Engineer: The surface our nanobody covers is mostly helical, with hydrophobic side chains beside an acidic stretch. It belongs to a Clostridiaceae phage tail assembly chaperone protein.

Target: MARKISVKPVERIELEFADGTKKDILFSAASVATLDEEFDGALKVVSKIQTQPYETGAKIIYAGMKVCDDSITLDEVKALTVEMPFDIIMELIEEFTNNLSKTMNKKDIGAFKKDFIKEILQNMK

Starting nanobody: DVQLQASGGGSVQAGGSLRLSCVASQNPRSFKSMGWYRQVPGSQRERVALIALAFTDYAGSVEGRFTISRDNAKNSIYLQMNNLKPEDSAVYYCRAHRDRDYWGQGTQVTVSS

Co-folded model of the target and the binder:
């Protein structure tokens, strides 16, 4: 006896750079696994956005690009993101965080949101 | 520099709805957070709603009744206020934060019993 489960694929994001270079990004369970395996974890990486937005962005973009191209390195992605507009980096981070509830349990996401909002409020004196 | 213009206030009966708008002079994604605050005379300005990345947060007194949203194509954030109560009467301010706070001019909301 087999259960039928329908799989909806996650939508790709294509970045196009001024020199014509194109890179694909996929924010999926595999990109979360990359952050868990190669860094301190997906939620820990995102937690640093308020103080280290460019480094946070580079790690998240790397995790998404690695799903589409396993040969890419963090240093290559850092070089790409140095010249990226800040609002584009923030857009990609937002896309990643939109997908966290689809790849992580609700308790962990809820705890992260609580701490993230607390940090924002503490910076507002 | 950064300019924020809030609008959409007015007078409404209790149980009614209003939608506030705040137009920014820059893409809202260029800010670390944006939000709505309110103030009644003689009191300190209080946070009503906050949006940052994909996350939103609300004051307990408005949770379930108010919704903050963002439309980056229009450089705008909104506050949908439903089931309004007389205690929601205040001047509402739009706020954006990047390396400092930027504030819009207030818009008056008055809720009658």
């Amino acid at each position: 006896m087999a259960r039928k489960i329908s799989v909806k694929p996650v939508e790709r994001i294509e970045l196009e750079f001024a020199d014509g270079t194109k890179k694909d990004i996929l924010f999926s369970a595999a990109s979360v696994a990359t952050l868990d395996e190669e860094f301190d974890g997906a939620l820990k990486v995102v937690s640093k956005i308020q103080t280290q937005p460019y480094e946070t962005g580079a790690k998240i973009i790397y995790a998404g690009m690695k799903v589409c191209d396993d040969s890419i390195t963090l240093d290559e992605v850092k070089a790409l993101t140095v010249e990226m507009p800040f609002d584009i980096i923030m857009e990609l981070i937002e896309e990643f965080t939109n997908n966290l509830s689809k790849t992580m349990n609700k308790k962990d996401i809820g705890a992260f949101k609580k701490d993230f909002i607390k940090e924002i409020l503490q910076n507002m004196k | 520099d950064v300019q924020l213009q809030a609008s959409g206030g007015g007078s409404v009966q209790a149980g009614g709805s209003l939608r506030l708008s705040c137009v920014a002079s820059q893409n809202p994604r260029s800010f670390k957070s944006m939000g709505w605050y309110r103030q009644v005379p003689g009191s300190q300005r209080e946070r009503v709603a906050l949006i940052a990345l994909a996350f939103t947060d609300y004051a307990g007194s408005v949770e379930g009744r108010f919704t903050i949203s963002r439309d980056n194509a229009k450089n705008s954030i909104y506050l949908q206020m439903n089931n309004l109560k007389p205690e929601d009467s205040a001047v509402y301010y739009c706020r954006a934060h990047r390396d400092r706070d930027y504030w819009g001019q207030g818009t008056q909301v008055t809720v009658s019993s």

Analyst: Every structure and binding outcome here is computed, not measured. Nanobody numbering is sequential.

Engineer: Take T56D with R95Y. Binder Thr56 hydrogen-bonds through its backbone to target Lys113, and binder Arg95 rests against target Met124. Does the mutant gain or lose affinity?

Analyst: Neither; predicted affinity is conserved, so the starting design remains the parent, our best so far. Both contacts persist, plausibly because a backbone bond needs no particular side chain and tyrosine can also lie against methionine.

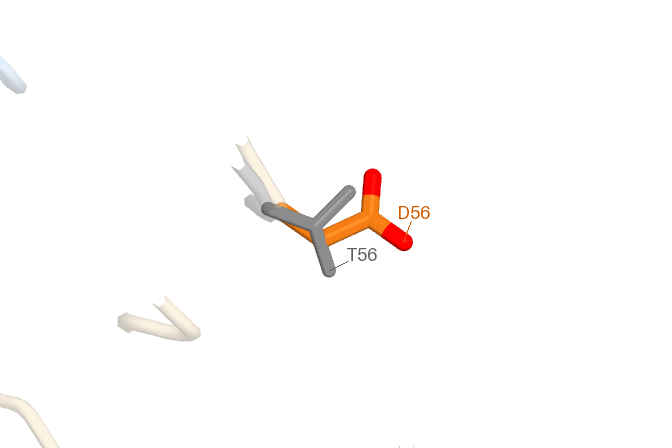
T56D is shown with the old side chain gray and the new orange; target residues, otherwise blue, are too distant to appear. In every panel, a dashed line is a polar contact in that particular model; the text goes by what most predictions agree on, which may be fewer bonds.

Engineer: Binder Arg29 touches target Glu91 and forms a salt bridge with Glu94, while binder Asp101 grazes target Met124. With R29E and D101E, is binding tightened or loosened?

Analyst: Greatly loosened, by the look of the prediction. No reliable pose emerges. Glutamate at 29 probably repels the acidic stretch, though the mutations aren't separated.

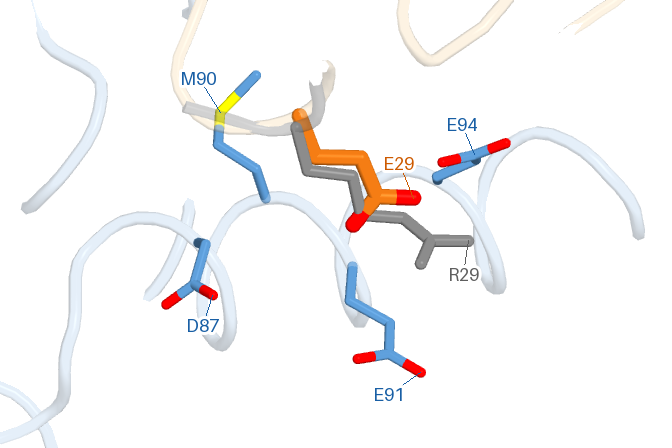
R29E is overlaid on the parent's pose beside target Asp87, Met90, Glu91 and Glu94.

Engineer: Binder Ser33 skims target Ile120, and binder Ala54 touches target Asn98. Would S33T with A54S make a stronger or weaker candidate?

Analyst: Stronger, the prediction suggests, and it becomes the parent. Ser54 hydrogen-bonds to target Thr97 and the Asn98 backbone, and binder Leu53 now meets that threonine. Thr33 makes only glancing contacts. The new hydroxyl may suit this polar spot, but either mutation could contribute.

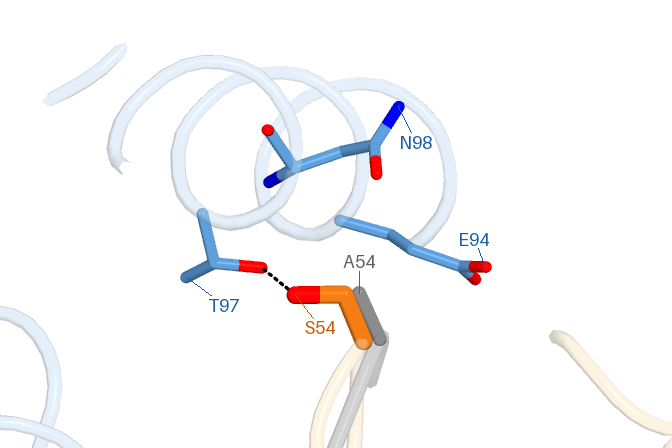
A54S is shown with target Glu94, Thr97 and Asn98.

Engineer: In CDR2, Leu50 touches target Ile117, and Phe55 nestles among target Thr97, Ile109, Phe112, Lys113 and Phe116. How does L50H with F55M rank against the parent?

Analyst: The parent is predicted to bind far more strongly. The mutant has no dependable pose, so lost hydrophobic packing is only an inference.

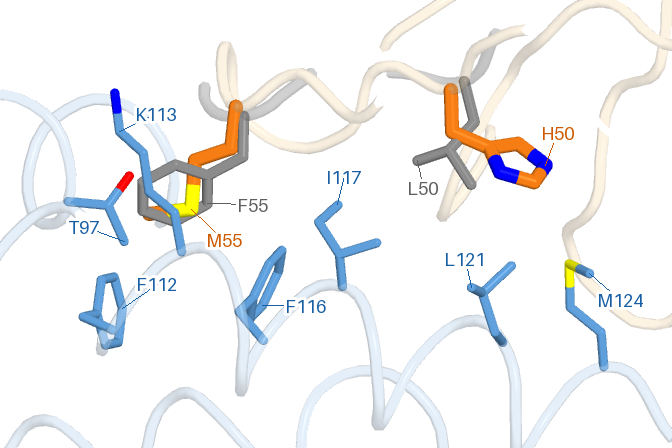
F55M and L50H are shown with target residues including Phe112, Phe116 and Ile117.

Engineer: L50S and S54N replace that same leucine and the serine bonded to target Thr97 and Asn98. Is affinity gained or lost?

Analyst: Much is lost in the prediction. Asn54 still bonds to both, but Ser50 hardly reaches target Ile117, and binder Lys32, Ala52 and Leu53 lose contacts. A small polar residue at 50 probably covers this greasy surface poorly, though Asn54 may share the blame.

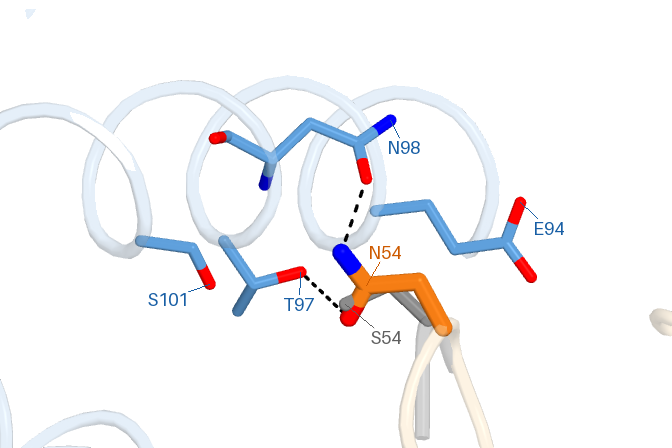
S54N is shown with target Glu94, Thr97, Asn98 and Ser101.

Engineer: Consider T56K with R95Y, again at the backbone bond to target Lys113 and the contact with Met124. Tighter or looser?

Analyst: Looser, as modelled. The bond survives, but Tyr95 only brushes target Met124, which binder His97 now contacts. Lys56 might repel target Lys113, although R95Y was tolerated on a different parent, so the cause is uncertain.

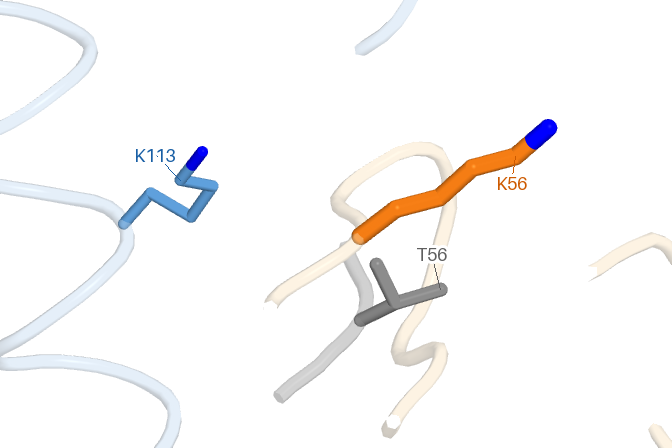
T56K is shown with target Lys113.

Engineer: Binder Ala52 lies against target Phe116, and His97 in CDR3 grazes target Gln50. Is A52V with H97Y a stronger or weaker candidate?

Analyst: Stronger, by prediction, and both mutations carry forward. Val52 reaches target Ile120 as well as Phe116, and Tyr97 settles against target Gln50. Fuller packing at either site may outweigh a lost salt bridge between binder Arg29 and target Glu91.

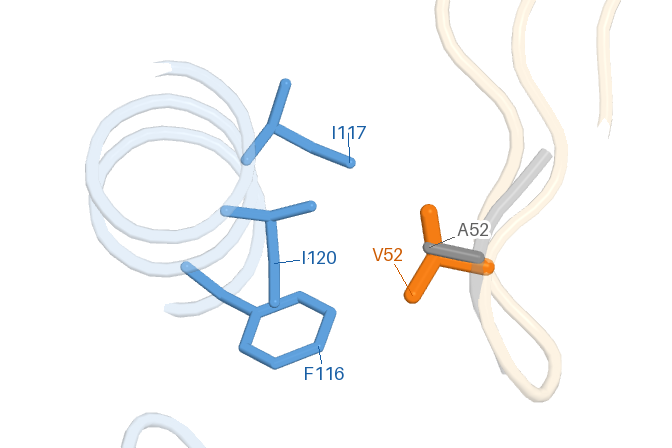
A52V is shown with target Phe116, Ile117 and Ile120.

Engineer: R29Q replaces the arginine that touches target Glu91 and pairs with Glu94. Which binds more strongly, mutant or parent?

Analyst: They look equivalent computationally, so the parent stays. Gln29 hydrogen-bonds to target Glu94 and lies along Asp87, Met90 and Glu91. Positive charge seems dispensable here.

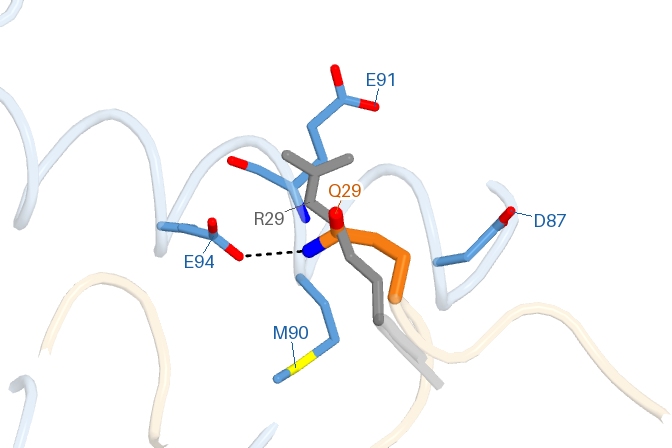
R29Q is shown with target Asp87, Met90, Glu91 and Glu94.

Engineer: Binder Val52 contacts target Phe116 and Ile120, and binder Arg95 contacts target Met124. Does V52I with R95P gain or lose affinity?

Analyst: It loses predicted affinity. Ile52 picks up target Ile117 while binder Leu50 loses it, and Pro95 has no lasting target contact. Proline may also distort the base of CDR3, but neither mutation is isolated.

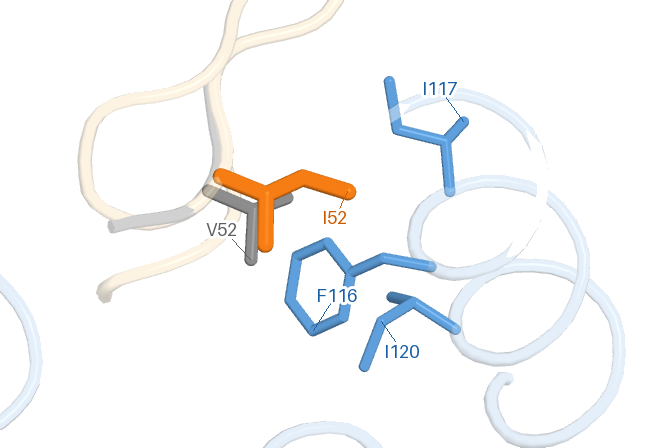
V52I is shown with target Phe116, Ile117 and Ile120.

Engineer: Lys32 in CDR1 touches target Gln50 and Phe86 and hydrogen-bonds to the Gln50 backbone. Does K32Y tighten or loosen binding?

Analyst: It tightens modelled binding and joins the parent. Tyr32 gives up the bond but spreads across target Ile49, Gln50, Pro53, Phe86 and Met90, and binder Arg29 regains its bridge to target Glu91. An aromatic ring likely suits this largely nonpolar patch better than a charged chain.

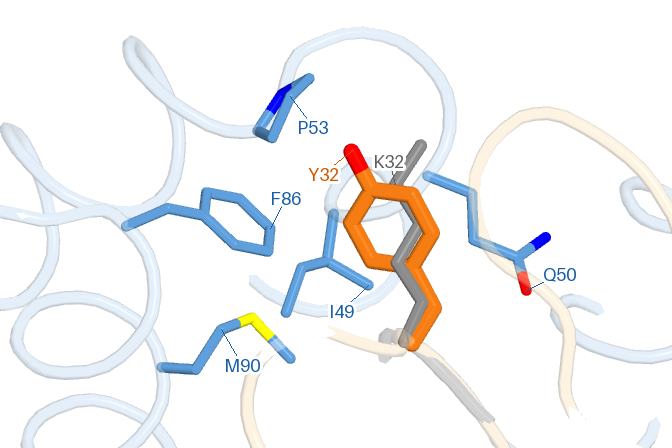
K32Y is shown with target Ile49, Gln50, Pro53, Phe86 and Met90.

Engineer: Y32F removes the hydroxyl from the ring on that patch. A stronger or weaker candidate?

Analyst: Neither; it is predicted to be equivalent, and Tyr32 stays. Phe32 keeps the same contacts, suggesting the ring does the work.

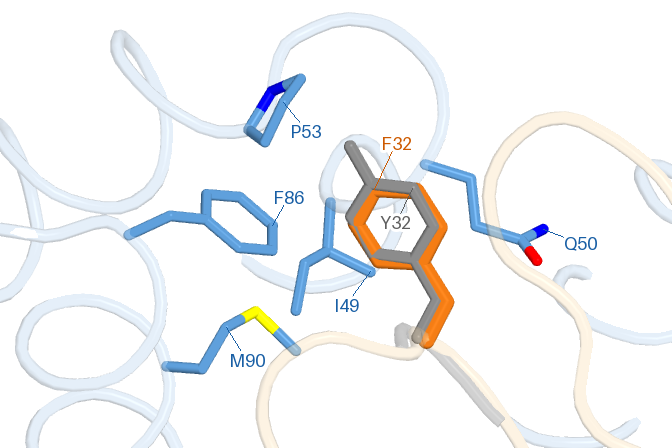
Y32F is shown with target Ile49, Gln50, Pro53, Phe86 and Met90.

Engineer: Binder Leu50 now meets target Ile117 and Leu121, and binder Tyr97 meets target Gln50 and Met124. Rank L50Q with Y97N against the parent.

Analyst: The parent's computed binding is far stronger. Both new side chains merely skim the target, so trading large nonpolar surfaces for amides probably costs packing at one or both sites.

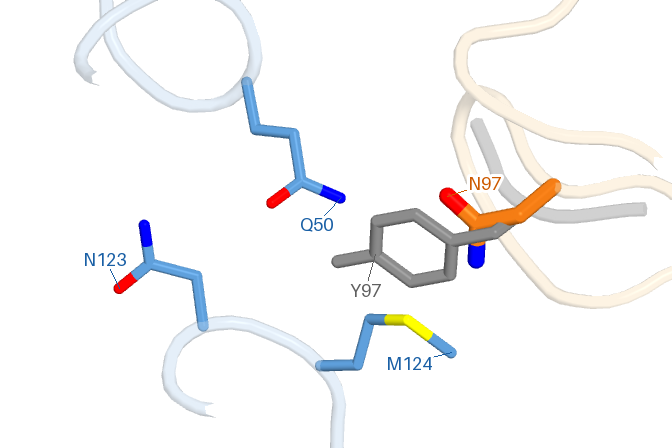
Y97N is shown with target Gln50, Asn123 and Met124.

Engineer: S30L with Y97Q replaces that same tyrosine and a serine that grazes target Phe86. Is affinity gained or lost?

Analyst: Gained, in the prediction, making this the parent. Leu30 lies against target Phe86 and Asp87, binder Gln97 hydrogen-bonds to target Gln50, and binder Leu50 reaches target Met124. Added nonpolar cover, the new bond or both may help, although binder Arg29 again loses its bridge to target Glu91.

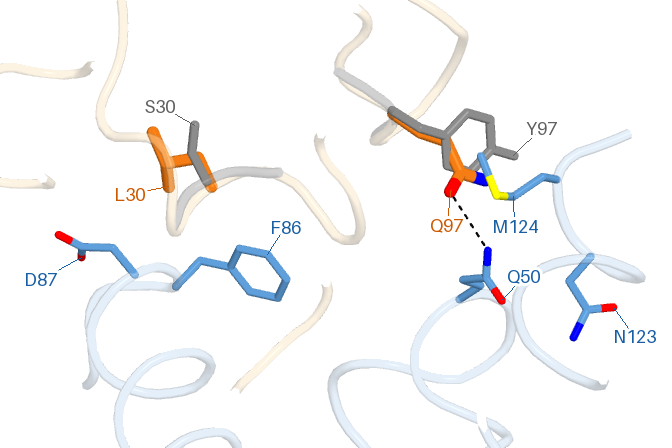
Y97Q and S30L are shown with target residues including Gln50, Phe86 and Asp87.

Engineer: Binder Phe55 still sits among target Thr97, Ile109, Phe112, Lys113 and Phe116. With F55L alone, is binding tightened or loosened?

Analyst: Sharply loosened, as modelled. Leu55 keeps only target Phe116, and binder Leu53 loses target Thr97 and Phe116. Hydrophobicity alone seems insufficient; this pocket probably needs the ring's size and flat shape.

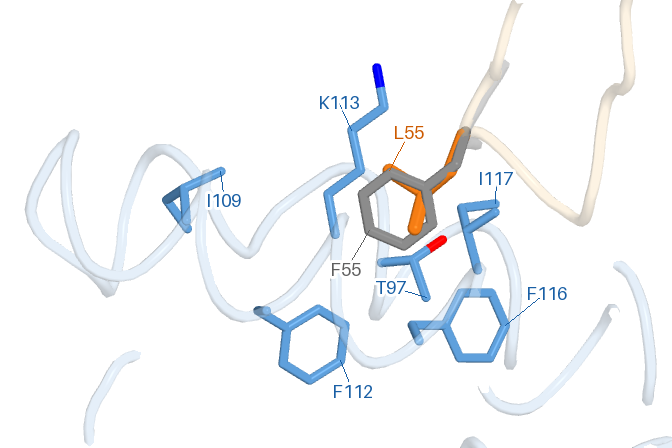
F55L is shown with target residues including Ile109, Phe112 and Phe116.

Engineer: Binder Tyr32 covers the patch around target Ile49 and Phe86, and binder Asp57 touches target Ile117. Would Y32W with D57N be stronger or weaker?

Analyst: Much weaker, the prediction suggests. Asn57 keeps its contact, but Trp32 misses target Ile49. Binder Phe55 loses target Ile109, and binder Gln97 loses its hydrogen bond. Tryptophan may be bulky enough to shift the interface, though D57N could contribute.

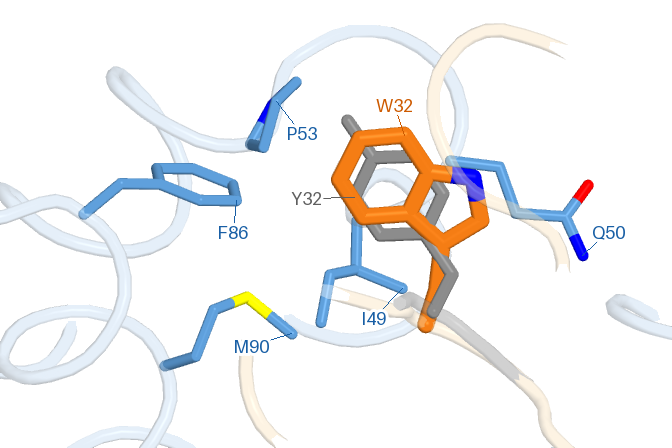
Y32W is shown with target Ile49, Gln50, Pro53, Phe86 and Met90.

Engineer: Binder Arg29 lies along target Asp87 and Glu91 and pairs with Glu94. How does R29Y rank against the parent?

Analyst: Their predicted binding looks equivalent, so arginine stays. Tyr29 hydrogen-bonds to target Glu94 and adds Met90, plausibly offsetting the lost salt bridge.

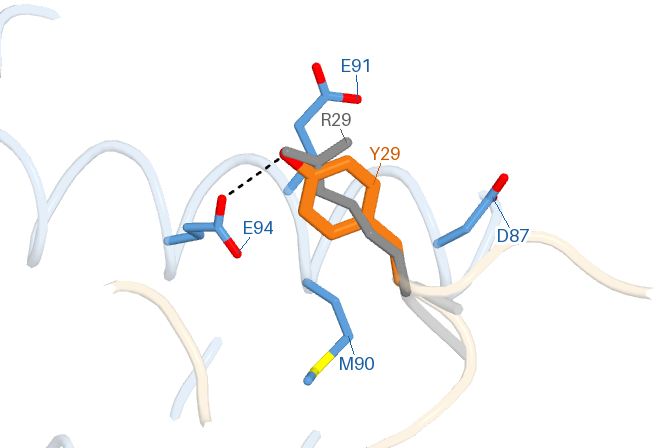
R29Y is shown with target Asp87, Met90, Glu91 and Glu94.

Engineer: Binder Leu50 rests on target Met124, and binder Val52 on target Phe116 and Ile120. Does L50I with V52P gain or lose affinity?

Analyst: It is expected to lose a great deal. Ile50 only brushes target Leu121, and Pro52 trades target Ile120 for Ile117. Binder Leu53, Ser54 and Phe55 all lose contacts. Proline may reshape CDR2, and isoleucine's branching may fit poorly.

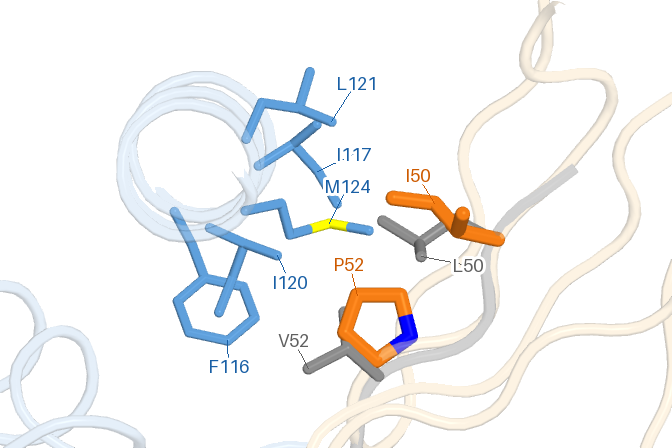
V52P and L50I are shown with target Phe116, Ile117, Ile120, Leu121 and Met124.

Engineer: Which design comes out best?

Analyst: The one carrying S30L, K32Y, S33T, A52V, A54S and H97Q. It has a confidently modelled interface and far better predicted binding than the start.

Final nanobody: DVQLQASGGGSVQAGGSLRLSCVASQNPRLFYTMGWYRQVPGSQRERVALIVLSFTDYAGSVEGRFTISRDNAKNSIYLQMNNLKPEDSAVYYCRAQRDRDYWGQGTQVTVSS

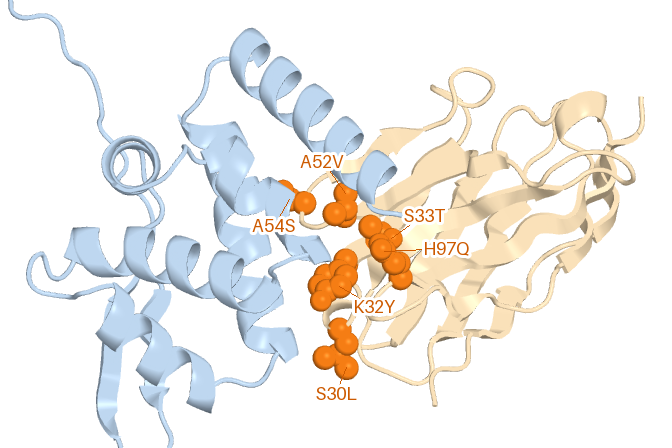
The final complex shows the target pale blue, the binder pale orange and the changed side chains as orange spheres.

Engineer: What does this target want from a binder?

Analyst: The predictions favor two aromatic anchors: phenylalanine at 55 against target Phe112 and Phe116, and tyrosine or phenylalanine at 32 against target Ile49 and Phe86. With evidence only from paired mutations, they also favor leucines at 30 and 50 and valine at 52 for packing, and serine at 54 and glutamine at 97 for hydrogen bonds. Position 29 accepts arginine, glutamine or tyrosine, each able to donate a hydrogen bond to target Glu94.

They disfavor shrinking binder Phe55 to leucine and, less certainly, replacing Leu50, putting an acid at 29 or tryptophan at 32, and placing proline at 52 or 95.